# Side-chain requirements of a nanobody designed against ribosomal protein bL21

The target was bL21, a protein of the large subunit of the bacterial ribosome.

Target sequence: MYAVIKTGGKQYRVRQGQTLRIESLNLNEGDNVEFDQVLMVGEGESVTLGTPVVEGAKVAATVLGNGRGKKVTIIKFRRRKNKSRSKQGHRQNYTEVEITGISA

Starting nanobody sequence: DVQLVESGGGLVQPGGSLRLSCAASGFSISTYDVGWFRQAPGKEREFIGAISWRLGIRFYAVSEKGRFTISRDNSKNTLYLQMNSLRPEDTAVYYCAAAGYDFYRGEDGEYWGQGTLVTVSS

Folding the sequences together gives this model.
Amino acid sequence: MYAVIKTGGKQYRVRQGQTLRIESLNLNEGDNVEFDQVLMVGEGESVTLGTPVVEGAKVAATVLGNGRGKKVTIIKFRRRKNKSRSKQGHRQNYTEVEITGISA
Amino acid sequence: DVQLVESGGGLVQPGGSLRLSCAASGFSISTYDVGWFRQAPGKEREFIGAISWRLGIRFYAVSEKGRFTISRDNSKNTLYLQMNSLRPEDTAVYYCAAAGYDFYRGEDGEYWGQGTLVTVSS
């Protein structure tokens, strides 16, 4: 069974036991997380699509810890920037979680 | 203008259940991070769990493993805390809190209710 979840403006395809890095929540190791925005749930050949979310679907995770990501350069996306930040790298903090369950 | 009002506290026997409500006014809970805290006499305020609208998640402190459920009803502008399998250790004043920014784990909310007392005793 897998799901597609949306959090922090990003989508993730996940399975039970998988780890992933999401936008930092500054949570403690062992805290529980439930993702509300489940866009799709797949089981074998069956797929349930949300419009936009699958009603009653839940994706549960446990926090493994927090960390700092790799430095990235943002200016390549043609976005408006103030002059003080036009050339600076950007580090993204993250929370790492392990998917503990998917239910529909 | 802005108010959070908790209700639903009271005396309950061990093993019992209780649902707390937090009615908000002056702002919409659908655009804030909203959550529940508790404080027993003489102890530090303890985080229970919260809903982040920005991230589309609910999260809970490890100590409340599966016994408590946070929900909200945006049409009533109300946050709920369903508490099951209550224990004497759950005796505390329960507060709801809201912030327009991330107020996770040990951070203060922008707005706090006055609290509702829950006593778990036989």

Residues are numbered sequentially along each chain, without an antibody numbering scheme. The site on the target comprised strand residues T7, I22, E23 and G30 to F35, together with loop residues G8, S24 to N28 and D36. It combined the hydrophobic side chains of I22, L25, L27, V33 and F35 with the acidic ones of E23, D31, E34 and D36. All structures and outcomes described here were computed, and none was measured.

The starting nanobody engaged this site mainly through CDR2 and the adjoining framework. Its G56, R58 and Y60 formed backbone hydrogen bonds with target D36, E34 and N32, respectively, in the manner of paired strands. Binder L55, I57 and F59 covered hydrophobic target residues, while R54 formed a salt bridge with target E23, and R58 with target E34 and D36. From CDR3, Y104 rested against target L25.

A script chose the edits and applied each set to the best sequence so far, called the working design. Every edited position belongs to the binder.

## 1. Y32F, Y104E, R105E and G109K

The design combining Y32F, Y104E, R105E and G109K was predicted to be a far worse binder than the starting nanobody. Y104 had lain against target L25 and R105 had grazed target N26, whereas the other two positions had no stable contact. The variant could not be placed reliably. Repulsion between the new glutamates and the acidic site is plausible, although no edit was tested separately.

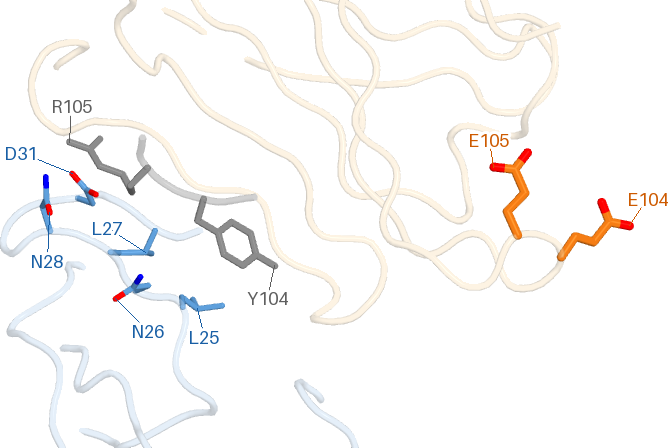
R105E and Y104E are overlaid on the earlier pose, with old side chains in gray, new ones in orange and target L25 to N28 and D31 in blue. Only one of the repeated predictions is pictured each time, with dashes for its possible hydrogen bonds; some don't hold up in repeat predictions, and the text doesn't count them.

## 2. L55E

The predicted effect of L55E on binding was strongly unfavorable. This CDR2 leucine had sat against target E23 and L25 while its backbone hydrogen-bonded to target T7. No dependable pose emerged with glutamate, which probably both weakened the nonpolar contact and brought a negative charge up to E23.

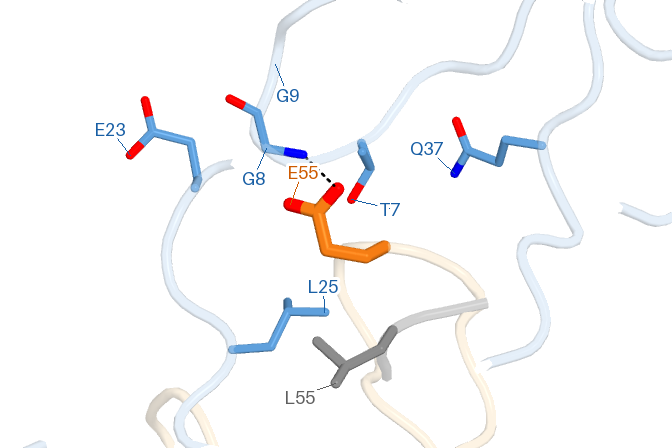
L55E is shown with target T7, G8, E23 and L25.

## 3. L55Y, I57R, R58Q and Y104D

Together, L55Y, I57R, R58Q and Y104D greatly reduced predicted binding. I57 had contacted target L25, V33 and F35, L55 and Y104 had also met L25, and R58 had paired with target E34 and D36. The modelled complex was too uncertain to yield new contacts. Charging two hydrophobic positions while removing salt bridges offered several possible causes, and the starting nanobody remained the working design.

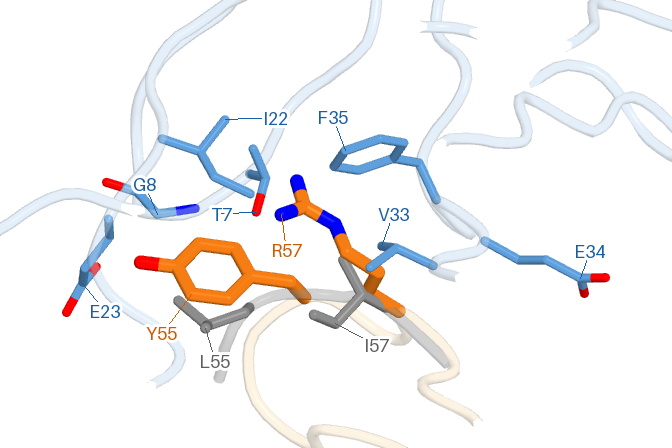
L55Y and I57R are superposed on the earlier pose beside target T7, E23, V33 and F35.

## 4. F103L, Y104R, R105S and D108N

With the CDR3 edits F103L, Y104R, R105S and D108N, the modelled nanobody looked like a far better binder, and it became the working design. Whereas Y104 had contacted target L25, R104 lay along target L27 and N28 and formed a salt bridge with D31. S105 lost the glancing contact of R105 with target N26, and positions 103 and 108 had no stable contact before or after. Arginine seemed suited to this loop, offering a long aliphatic stem for packing and a charged tip for the aspartate, but this design alone could not apportion the gain.

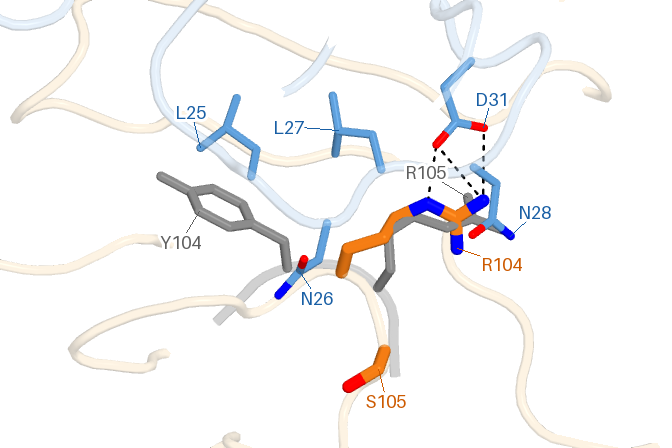
Y104R and R105S appear beside target L25 to N28 and D31.

## 5. Y32F, S52H, R104Y and G109R

The computed effect of Y32F, S52H, R104Y and G109R was highly unfavorable relative to design 4. The set removed the arginine that paired with target D31 and put a bulky ring at CDR2 position 52, where serine had just reached target L25. Positions 32 and 109 had made no lasting contact. Either the lost charge or crowding could have contributed, but there was no reliable pose to examine.

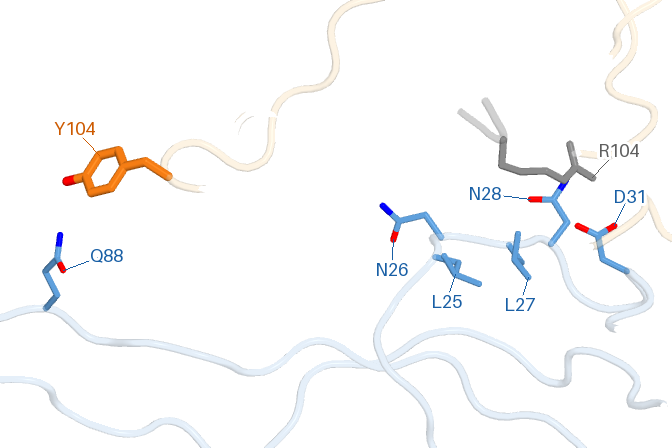
R104Y is overlaid on the earlier pose near target L27, N28 and D31.

## 6. S52R, R54I, R104E and N108E

Introducing S52R, R54I, R104E and N108E sharply lowered expected binding. R54 and R104 had formed salt bridges with target E23 and D31, which neither isoleucine nor glutamate can do. The edits also enlarged S52, beside target L25, and added an acid at the non-contacting position 108. The variant's placement was uncertain, so poorer charge complementarity remains an inference.

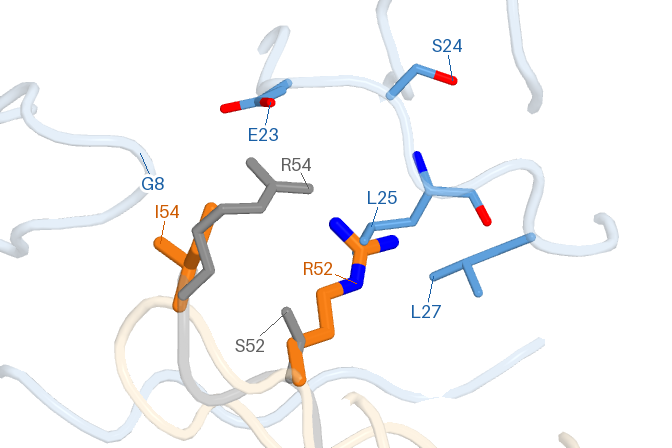
R54I and S52R are placed on the earlier pose with target E23, S24 and L25.

## 7. I57R

The I57R design was predicted to bind far worse than the working design. Isoleucine had fitted against target L25, V33 and F35, and with arginine no convincing pose was found. Because this edit stood alone, it pointed to position 57 as sensitive, probably because a long, charged side chain is costly to bury among nonpolar groups, even in an otherwise acidic site.

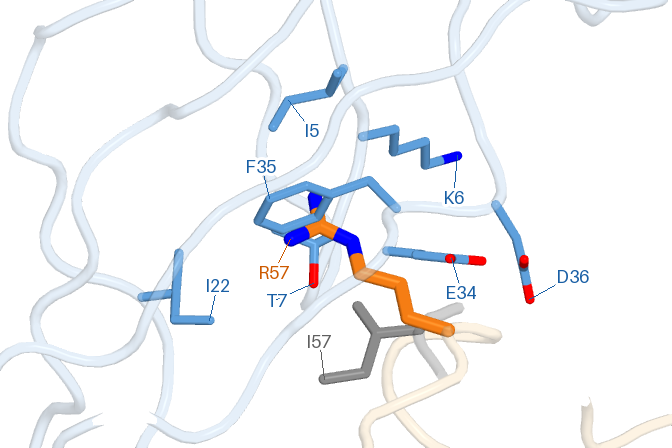
I57R is superposed on the earlier pose near target T7, I22, E34 and F35.

## 8. L55N, I57L, Y101T and R104K

The combination of L55N, I57L, Y101T and R104K had a strongly adverse predicted effect. L55 and I57 had shared target L25, Y101 had brushed target S24, and R104 had paired with target D31. Although I57L preserved hydrophobicity and R104K preserved charge, both altered shape, and L55N made a packing residue polar. Without a trustworthy pose, their contributions could not be separated.

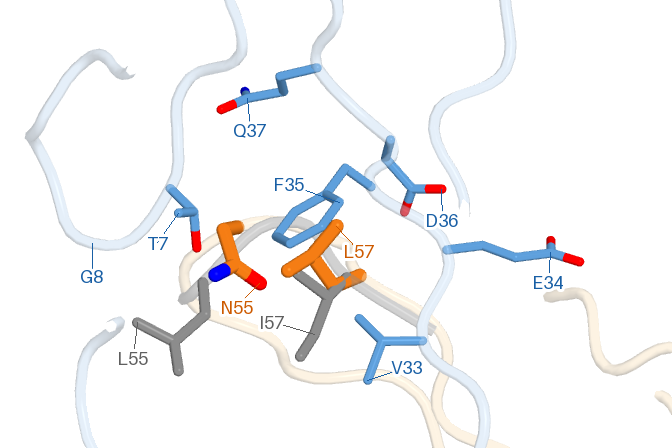
I57L and L55N are overlaid on the earlier pose with target T7, G8, V33 and F35.

## 9. S52H, L103E, N108D and G109F

The edits S52H, L103E, N108D and G109F markedly weakened computed binding. Of the original residues, only S52 had reached the target, and only marginally at L25, so lost contacts explained little. The variant had no well-defined pose. Histidine may have crowded the interface, or the two added acids may have been repelled by the site.

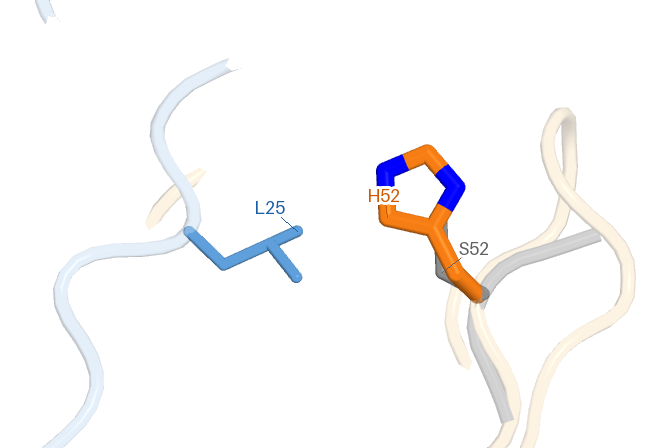
S52H is shown on the earlier pose beside target L25.

## 10. L55W

In the prediction, the L55W design looked like a much poorer binder than the working design. Tryptophan kept the backbone hydrogen bond to target T7 and the contacts with E23 and L25, and it also reached G8. However, binder R54 lost its salt bridge with target E23. The large indole may have disturbed this neighboring pair, at a cost that the added packing did not repay.

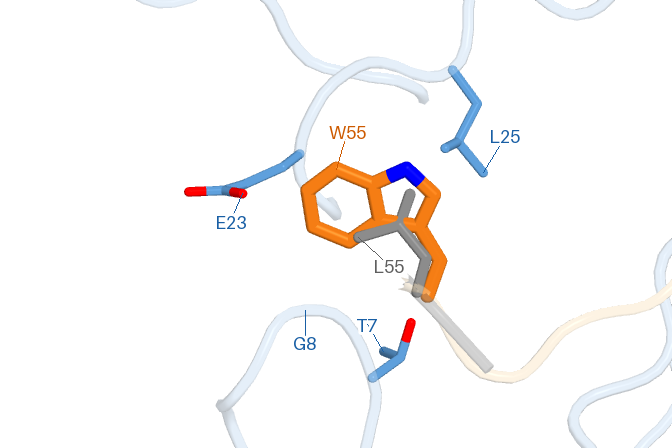
L55W is shown among target T7, G8, E23 and L25.

## 11. R104Y

On its own, R104Y had a strongly unfavorable effect on predicted binding. Tyrosine stayed at the interface, lying against target N26 and L27 and hydrogen-bonding to N28 and D31, but the salt bridge with D31 was gone. This reversal isolated one edit of design 4 and supported R104 as a major source of that gain. Neutral hydrogen bonds apparently could not replace the charged pair.

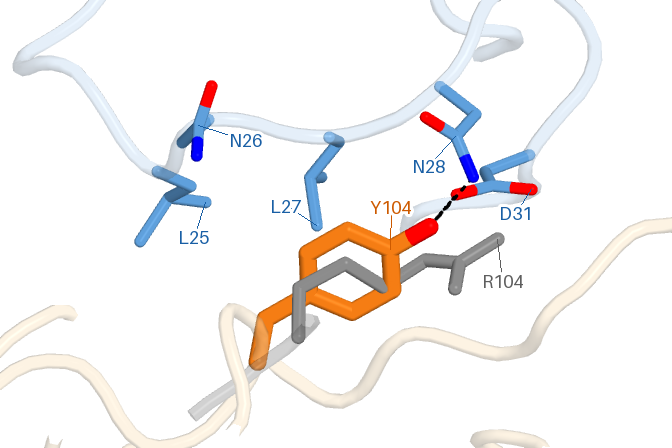
R104Y appears with target N26, L27, N28 and D31.

## 12. I57R, R58I, F59G and Y101H

Combining I57R, R58I, F59G and Y101H greatly diminished modelled binding. Besides repeating I57R, the set removed the charge by which R58 paired with target D36 and the ring by which F59 covered target L27 and V33. Y101 had only skimmed target S24. No reliable complex resulted, and since I57R alone had been very damaging, little could be learned about the other edits.

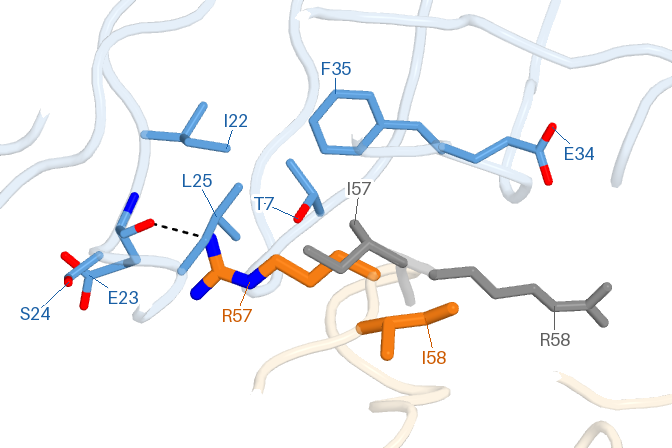
I57R and R58I are shown with target I22, L25, E34 and F35.

## 13. D102T

The D102T design was predicted to bind neither better nor worse than the working design. In CDR3, aspartate had leaned on target N26 and hydrogen-bonded to it, whereas threonine lay against target L25. A polar contact seems to have been exchanged for a nonpolar one of similar value. The edit was not carried forward.

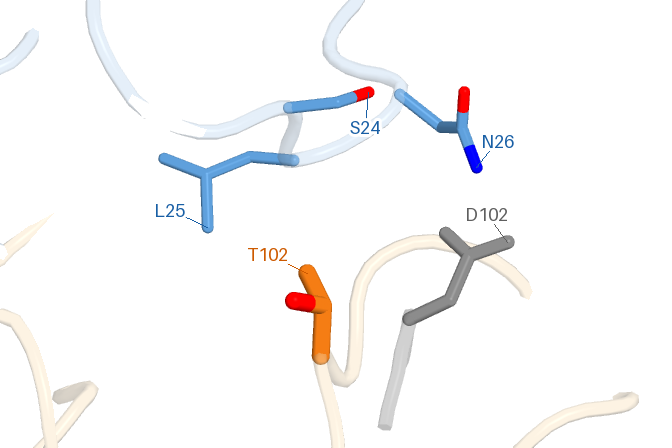
D102T appears beside target S24, L25 and N26.

## 14. G109A

The computed effect of G109A on binding was favorable, and the edit entered the working design. Neither glycine nor alanine at this CDR3 position made stable contact with the target, and binder G56 lost its backbone hydrogen bond with target D36. The contacts therefore did not explain the gain. Alanine may have restricted the flexibility of the loop, but this is conjecture.

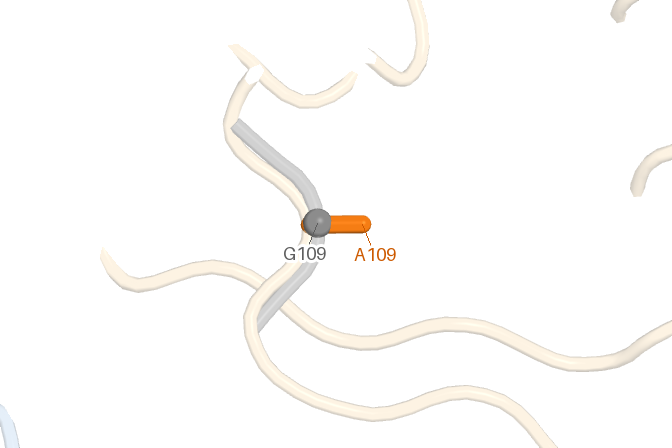
G109A is shown with the old binder overlaid on the new pose and no target residue close enough to draw.

## 15. L103F, R104Y, S105R and N108D

Relative to design 14, L103F, R104Y, S105R and N108D severely reduced predicted binding. They restored the starting sequence except for A109. The pose shifted, Y104 returned to target L25, and R105 took over the contact with target N28 and the salt bridge with D31. Binder G56 and V62 regained backbone hydrogen bonds, but S52 parted from target L25 and D102 from target N26. A salt bridge to D31 thus seemed insufficient in itself, its value perhaps depending on which position supplied it and on the packing that accompanied it.

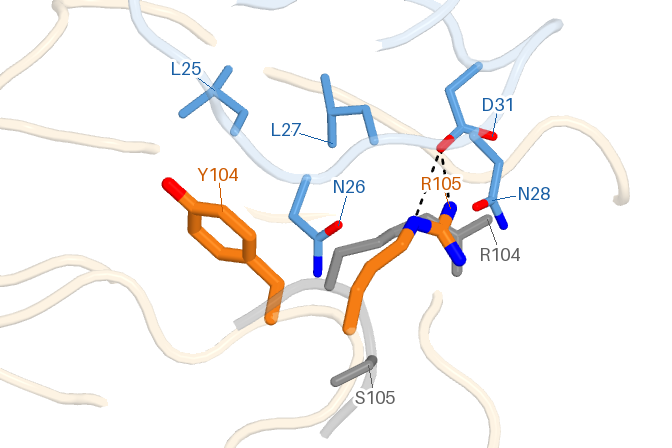
R104Y and S105R are shown with target L25 to N28 and D31.

## 16. L55N

As modelled, the L55N design looked like a worse binder than the working design. Asparagine retained the backbone hydrogen bond to target T7 and the contact with L25, but no longer reached I22 or E23. Binder S52 and F59 also lost contact with target L25, although G56 recovered its bond with target D36. The polar side chain probably loosened the hydrophobic cluster, though the penalty was milder than those seen earlier with glutamate or tryptophan.

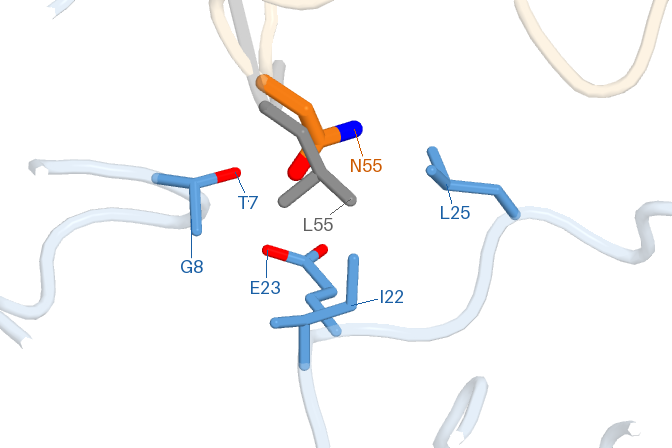
L55N appears among target T7, I22, E23 and L25.

## 17. G26V, I57F, A99G and D102P

The expected effect of G26V, I57F, A99G and D102P was very unfavorable. F57 met the same target residues as isoleucine had (L25, V33 and F35), but the pose moved, and binder R54 and L55 both lost hold of target E23. P102 gave up the hydrogen bond to target N26, while positions 26 and 99 still made no stable contact. Contacts gained between binder Y101 and target L25, and between binder G56 and target D36, did not compensate. The larger ring may have displaced CDR2, or glycine and proline may have reshaped CDR3.

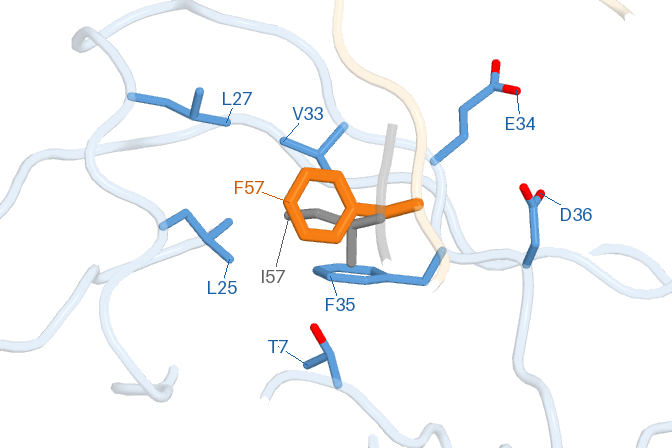
I57F is shown with target L25, L27, V33 and F35.

## 18. Y32L, G56P, Y101D and R104E

The set Y32L, G56P, Y101D and R104E lowered predicted binding by a wide margin. E104 touched and hydrogen-bonded to target N28, but placed a negative charge near D31, formerly the partner of arginine. P56 grazed target T7 and Q37 instead of D36, and positions 32 and 101 had no lasting contact. Binder L55 and V62 gained backbone hydrogen bonds, while F59 left target L25. Charge reversal at 104 was a likely contributor, consistent with design 11, though it was not isolated.

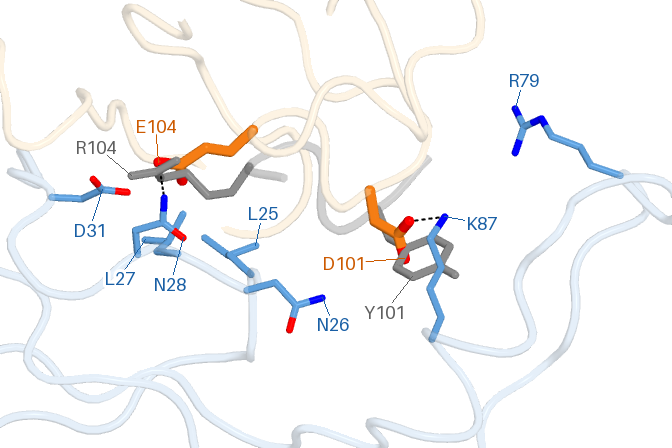
R104E and Y101D appear with target L25 to N28 and D31.

## The final design and the preferences of the site

The best design overall was design 14, which carried F103L, Y104R, R105S, D108N and G109A. It was predicted to bind far better than the starting nanobody, and its interface was modelled with moderate confidence.

Final nanobody sequence: DVQLVESGGGLVQPGGSLRLSCAASGFSISTYDVGWFRQAPGKEREFIGAISWRLGIRFYAVSEKGRFTISRDNSKNTLYLQMNSLRPEDTAVYYCAAAGYDLRSGENAEYWGQGTLVTVSS

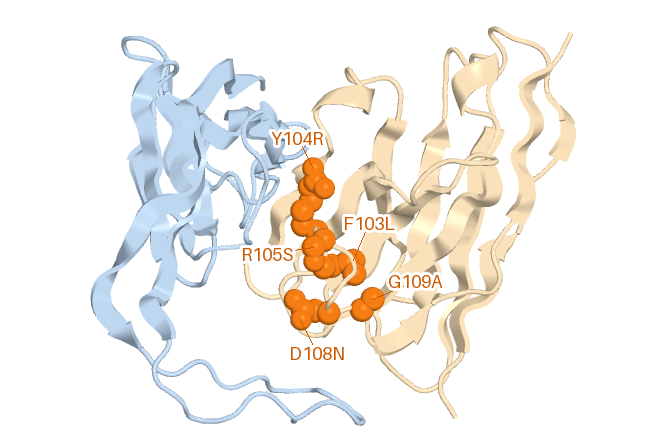
The final complex is shown with the target in pale blue, the binder in pale orange and the side chains that differ from the start as orange spheres.

The predictions favored a hydrophobic center flanked by positive charges. Binder L55, I57 and F59 covered target I22, L25, L27, V33 and F35, supported by the backbone pairing of R58 and Y60 with target E34 and N32. Leucine at 55 was preferred to acidic, polar and bulky aromatic replacements, and isoleucine at 57 to arginine. Around this center, binder R54 paired with target E23, R58 with target E34 and D36, and R104 with target D31. Of these arginines, only R104 was tested alone. The case for R54 and R58, like that for an aromatic F59 and a small S52, rested on contacts and combined edits. Position 102 accepted aspartate or threonine, and alanine was preferred to glycine at 109.

The predictions therefore favored keeping medium-sized aliphatic side chains at 55 and 57 and an arginine at 104. They argued against charge in the hydrophobic center, acidic residues facing target E23 or D31, and added bulk that gains contact at the expense of a neighboring salt bridge.